Antibody mutations at the surface of a CHC2 zinc finger protein

The target is a CHC2 zinc finger domain-containing protein from Mucilaginibacter, possibly just one domain of it: MTILAGVITANFYMSVTSSNLVNLAAKYMILKESRRSLRGQCPFHEDAGESLMISPDKNIFKCFGCGKEGGPAEFKFAIEQLNKA

The starting antibody Fv, numbered sequentially along each chain, is: VH: DVQLQESGPSLVKPSQTLSLTCSVTGDISDFTSWSWIRKFPGNRLEYMGYVADDDYPQYNPSLKSRISITRDTSKNQYYLDLNSVTTEDTATYYCANNPGEYWGQGTLVTVSA VL: DIVLTQSPATLSVTPGNSVSLSCRASQSLRDFLHWYQQKSHESPRLLIKYVSTLLSGIPSRFSGSGSGTDFTLSINSVETEDFGMYFCQQSYKWPETFGGGTKLEIK

All structures and outcomes here are computed predictions, and none comes from an experiment.

The first variant changes heavy-chain alanine 52 to leucine and tyrosine 56 to tryptophan, and light-chain aspartate 31 to glutamine. It ranks far worse than the start, with no reliable pose. Originally, Ala52 rests against the target's Phe64, while Tyr56 lies along Arg39 and hydrogen-bonds to the Glu50 backbone. Larger side chains may crowd these spots.

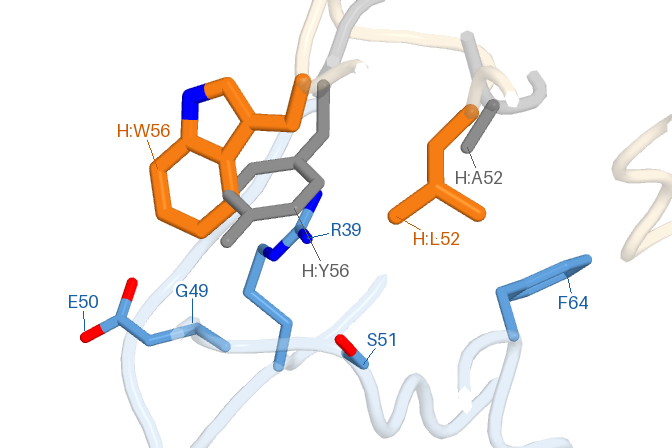
Heavy-chain tyrosine 56 to tryptophan and alanine 52 to leucine near target Arg39, Glu50 and Phe64, with old side chains gray, new ones orange and the target blue. The close-ups each come from a single predicted structure, whose polar contacts are dashed; a bond that most other predictions lack is treated as absent in the text.

Next, heavy-chain tyrosine 56 goes to lysine, light-chain lysine 93 to arginine and light-chain tryptophan 94 to serine. The predicted loss is large. Arg93 preserves the salt bridge to target Glu46, but Ser94 gives up the packing on Ala48. Lys56 loses target Glu50 and sets a positive charge against Arg39, probably a poor match.

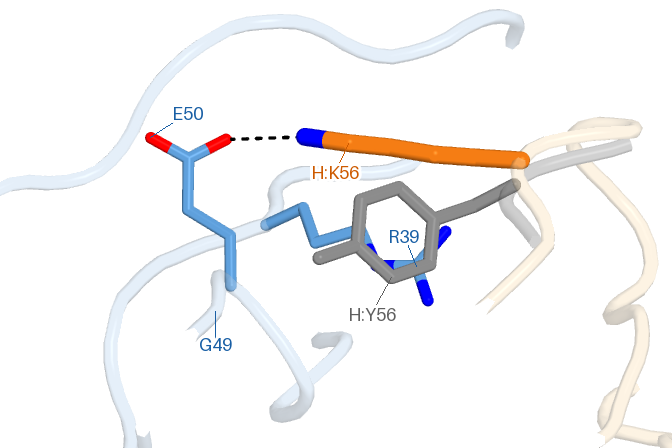
Heavy-chain tyrosine 56 to lysine beside target Arg39 and Glu50.

With heavy-chain aspartate 55 to tryptophan, plus light-chain phenylalanine 32 to tyrosine and serine 91 to phenylalanine, the modelled interface deteriorates sharply. Tyr32 adds a hydrogen bond to the target's Phe44 backbone. However, Trp55 forfeits the salt bridge to Arg35, Phe91 has no hydroxyl for the Cys66 backbone, and light-chain Tyr50 loses its bonds to Gly67 and Lys68.

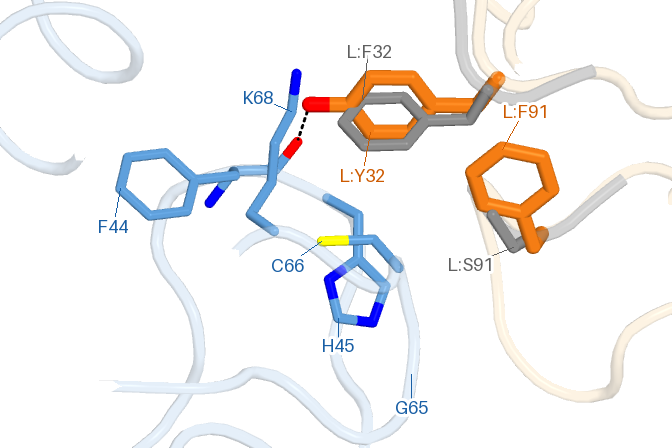
Light-chain phenylalanine 32 to tyrosine and serine 91 to phenylalanine near target Phe44 and Cys66.

Another variant combines heavy-chain serine 33 to tyrosine and tyrosine 56 to glutamine with light-chain aspartate 31 to glutamate. It ranks much worse and cannot be placed with confidence. Little Ser33 already touches target Phe64, so a ring may not fit there, though the other mutations could also be responsible.

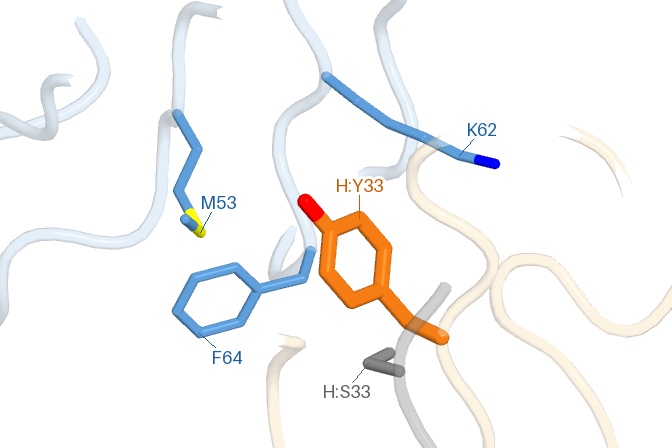
Heavy-chain serine 33 to tyrosine near target Met53, Lys62 and Phe64.

Changing heavy-chain aspartate 54 to leucine, with light-chain arginine 30 to asparagine and aspartate 31 to glycine, brings a steep predicted loss. The pose becomes uncertain. Asp54 normally hydrogen-bonds to target Ser34 and pairs with the charge of Arg39, and leucine can do neither.

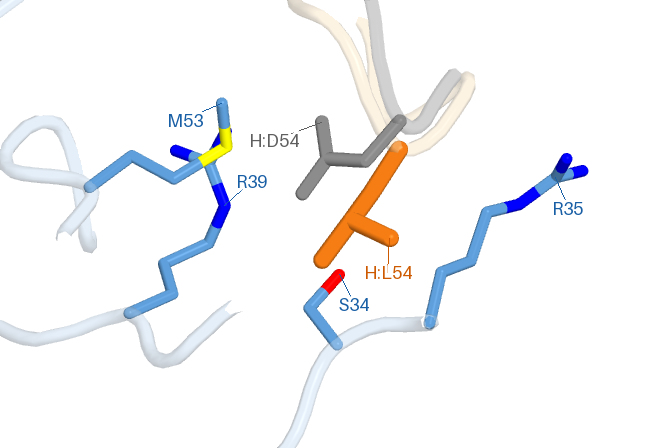
Heavy-chain aspartate 54 to leucine, overlaid on the earlier pose, by target Ser34, Arg35 and Arg39.

Heavy-chain aspartate 54 to leucine returns, now with heavy-chain phenylalanine 31 to leucine and light-chain arginine 30 to phenylalanine. This ranks far worse and has no dependable pose. In the start, Phe31 covers a largely hydrophobic target patch around Met53, Ile60 and Phe61. Leucine keeps that character, whereas the other mutations each remove a charge and hydrogen bonding.

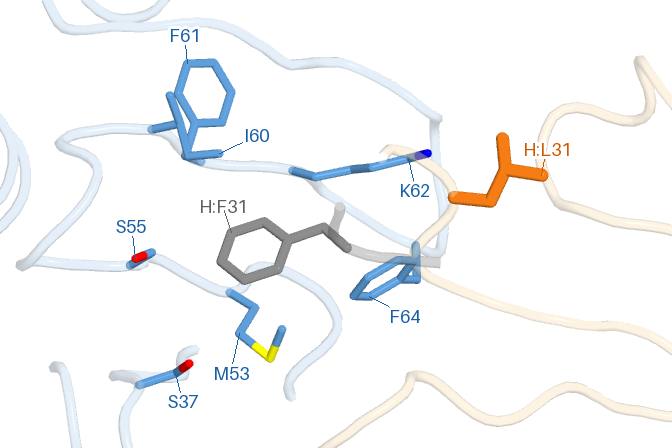
Heavy-chain phenylalanine 31 to leucine, overlaid on the earlier pose, near target Met53, Ile60 and Phe61.

The next mutations are heavy-chain aspartate 30 to glutamine and tyrosine 50 to serine, and light-chain arginine 30 to serine. The ranking drops a long way, and no convincing complex emerges. These swaps remove a salt bridge to target Lys58, a ring against Phe64 and a long side chain reaching Phe44 and Leu82.

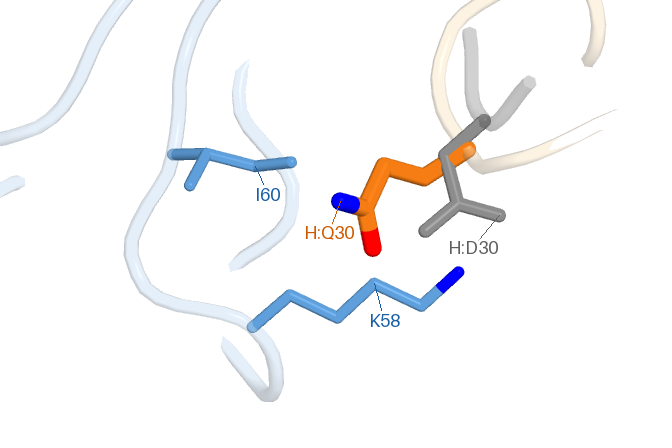
Heavy-chain aspartate 30 to glutamine near target Lys58 and Ile60.

Heavy-chain threonine 32 to isoleucine, together with light-chain aspartate 31 to tyrosine and serine 91 to proline, gives a large predicted loss. Docking is again unreliable. Thr32 and Asp31 only graze the target, but Ser91 bonds to its Cys66 backbone. Proline lacks that hydroxyl and might also distort the loop.

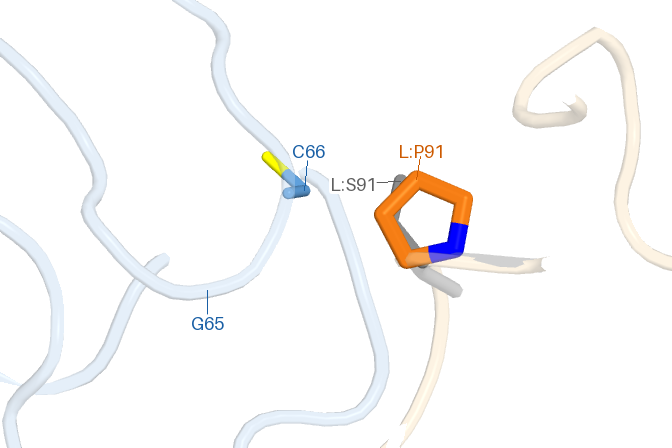
Light-chain serine 91 to proline, overlaid on the earlier pose, beside target Gly65 and Cys66.

Pairing heavy-chain threonine 32 to isoleucine with light-chain arginine 30 to tryptophan ranks far worse, leaving the pose unresolved. A rigid indole may be unable to mimic arginine's hydrogen bond to the target's Phe44 backbone, but the isoleucine could equally be at fault.

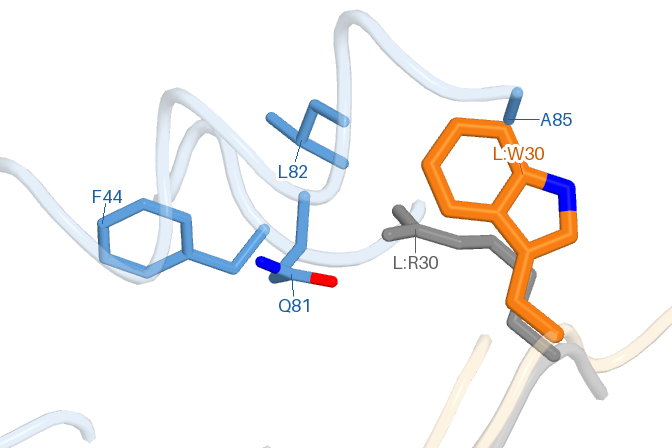
Light-chain arginine 30 to tryptophan near target Phe44, Gln81 and Leu82.

In the heavy chain alone, aspartate 30 goes to glutamate and threonine 32 to valine. The modelled interface deteriorates badly. Glu30 retains the salt bridge to target Lys58, and Val32 brushes Phe64 just as threonine does, so the contacts do not explain the result.

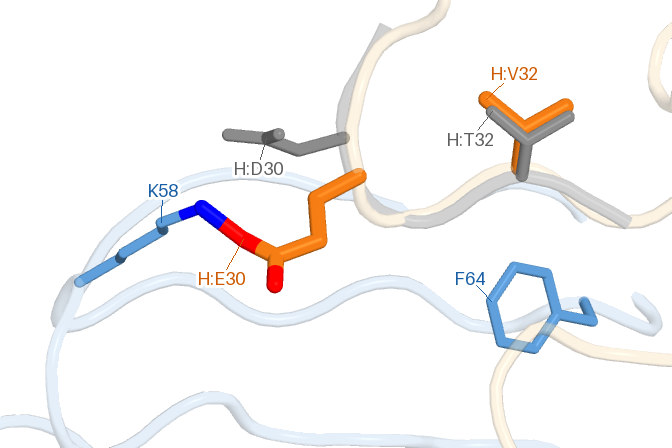
Heavy-chain aspartate 30 to glutamate and threonine 32 to valine near target Lys58 and Phe64.

Heavy-chain phenylalanine 31 to asparagine and serine 33 to arginine come with light-chain tyrosine 92 to leucine. The variant ranks much worse and finds no trustworthy pose. Polar asparagine seems ill suited to the target's hydrophobic patch, and arginine brings bulk and charge beside Phe64. The Tyr92 ring against target His45 and Glu46 is gone too.

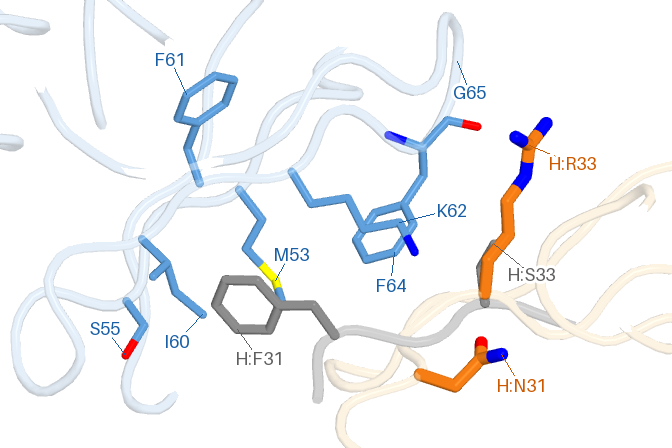
Heavy-chain phenylalanine 31 to asparagine and serine 33 to arginine, overlaid on the earlier pose, near target Met53, Ile60 and Phe64.

For heavy-chain aspartate 54 to glutamine with light-chain tyrosine 92 to methionine, the prediction is a heavy loss. Gln54 still bonds to target Ser34, but the salt bridge to Arg39 disappears, as does the one from neighboring Asp55 to Arg35. This suggests that charge matters here. Met92 keeps the backbone bond to target Glu46 but no longer packs against it.

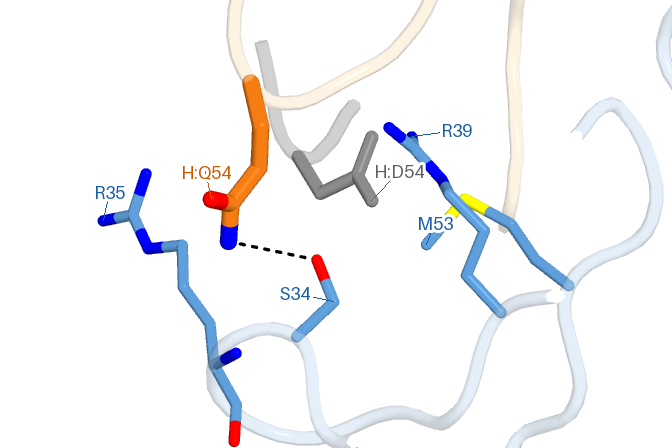
Heavy-chain aspartate 54 to glutamine among target Ser34, Arg35 and Arg39.

Still working from the start, a variant changes heavy-chain asparagine 98 to serine, and light-chain phenylalanine 32 to tyrosine and tryptophan 94 to threonine. It ranks better and becomes the best design so far. Tyr32 again bonds to the target's Phe44 backbone. Where tryptophan only leaned on target Ala48, Thr94 also hydrogen-bonds to the backbone of Glu46 and Ala48. Heavy-chain Tyr50 gains a bond to Arg39. Together these may outweigh the loss of the bond from position 98 to Phe64 and of heavy-chain Tyr56's contacts with Glu50.

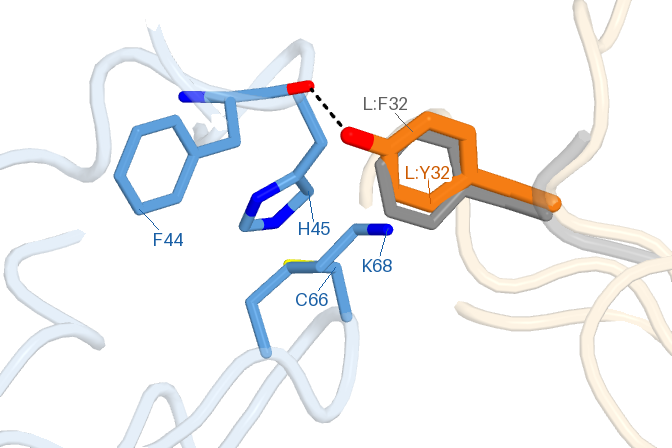
Light-chain phenylalanine 32 to tyrosine near target Phe44, His45, Cys66 and Lys68.

On that new design, heavy-chain serine 33, heavy-chain tyrosine 50 and light-chain serine 91 all go to valine. The ranking is about the same, and they are not kept. The valines preserve packing on target Phe64 and Cys66 but drop the hydrogen bonds to Arg39 and Cys66. New packing on Lys58, Met53 and Phe64 may compensate.

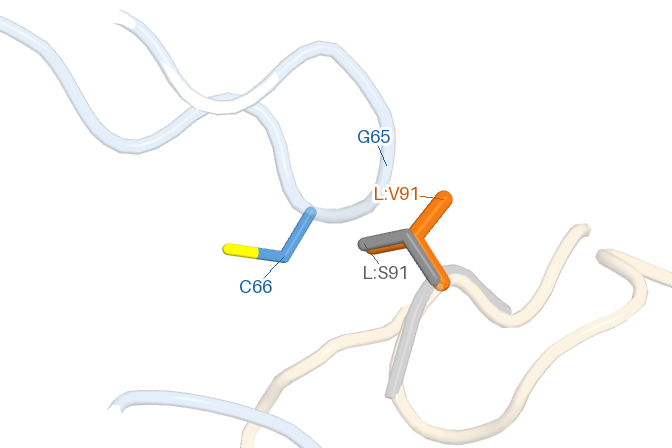
Light-chain serine 91 to valine beside target Gly65 and Cys66.

Heavy-chain serine 33 to alanine with light-chain serine 91 to threonine yields a predicted gain, and both carry forward. Ala33 offers target Phe64 a small nonpolar surface, while Thr91 adds a methyl group and keeps the bond to the Cys66 backbone. A snugger fit is plausible, but the contacts do not show why it wins: none is added, and hydrogen bonds to target Lys62 and Gln81 are lost.

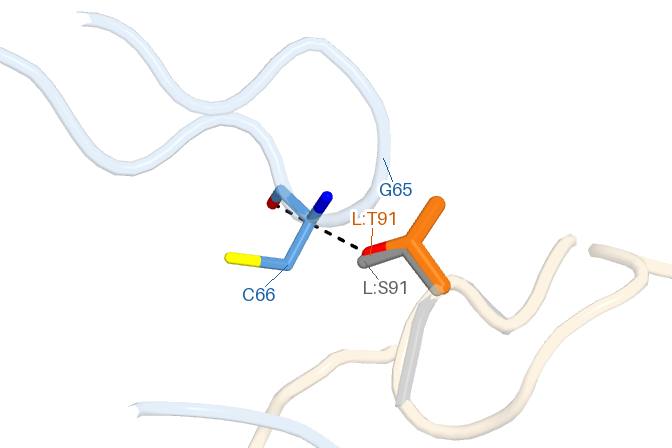
Light-chain serine 91 to threonine beside target Gly65 and Cys66.

Building on this, heavy-chain phenylalanine 31 goes to leucine, glutamine 58 to glutamate and proline 99 to aspartate. The modelled interface improves, and all three stay. Asp99 forms a salt bridge with target Lys62, which proline hardly reached. Glu58 keeps the bonds to Glu50 and Ser51 and adds packing on Gly49 and Glu50. These gains apparently offset placing the new acids near target Glu69 and Asp47. Leu31 loses target Ile54 and Ser55 but covers the rest of the patch, hinting that its earlier failure owed more to the accompanying mutations.

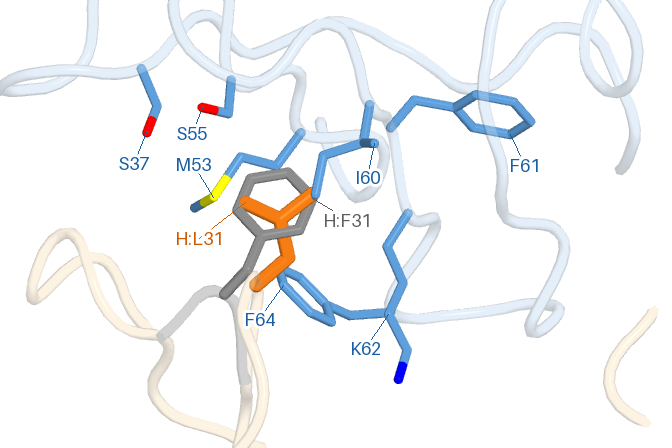
Heavy-chain phenylalanine 31 to leucine against target Met53, Ile60, Phe61 and Lys62.

This last variant is the best overall, ranking far better than the start with a confidently predicted interface: VH: DVQLQESGPSLVKPSQTLSLTCSVTGDISDLTAWSWIRKFPGNRLEYMGYVADDDYPEYNPSLKSRISITRDTSKNQYYLDLNSVTTEDTATYYCANSDGEYWGQGTLVTVSA VL: DIVLTQSPATLSVTPGNSVSLSCRASQSLRDYLHWYQQKSHESPRLLIKYVSTLLSGIPSRFSGSGSGTDFTLSINSVETEDFGMYFCQQTYKTPETFGGGTKLEIK

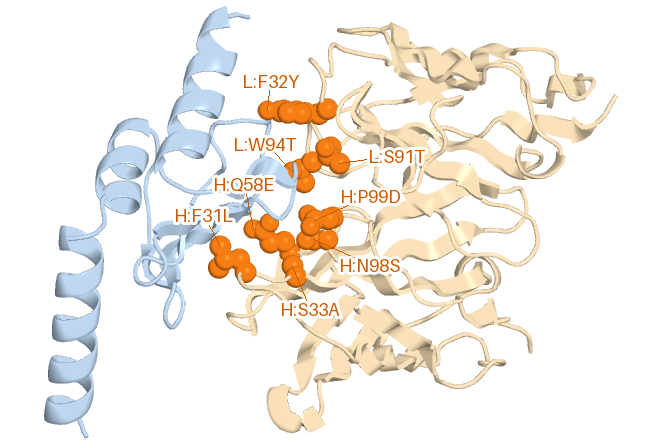
The final complex, with the target pale blue, the antibody pale orange and side chains that differ from the start as orange spheres.

Since every variant bundles mutations, the lessons are inferences. On the heavy chain, the predictions favor aspartates at 54, 55 and 99 facing the target's Arg39, Arg35 and Lys62, with Asp30 retained beside Lys58. They favor a hydrophobic residue at 31 over Met53, Ile60 and Phe61, small residues at 33 and 52 against Phe64, Tyr56 along Arg39, and a hydrogen-bonding side chain at 58 for Glu50 and Ser51.

On the light chain, they favor side chains that can bond to exposed target backbone: Tyr32 for Phe44, Thr94 for Glu46 and Ala48, and a compact residue such as Thr91 at Cys66. Tyr92 and Lys93 hold target Glu46, and Arg30 reaches Gln81 and Leu82.

The predictions argue against bulk at heavy-chain 33 and 52 or light-chain 91, and against neutralizing the acids that face the target's arginines. Every variant replacing heavy-chain Thr32 or Tyr56, or light-chain Arg30 or Asp31, also ranks far worse, so those are best changed cautiously and one at a time.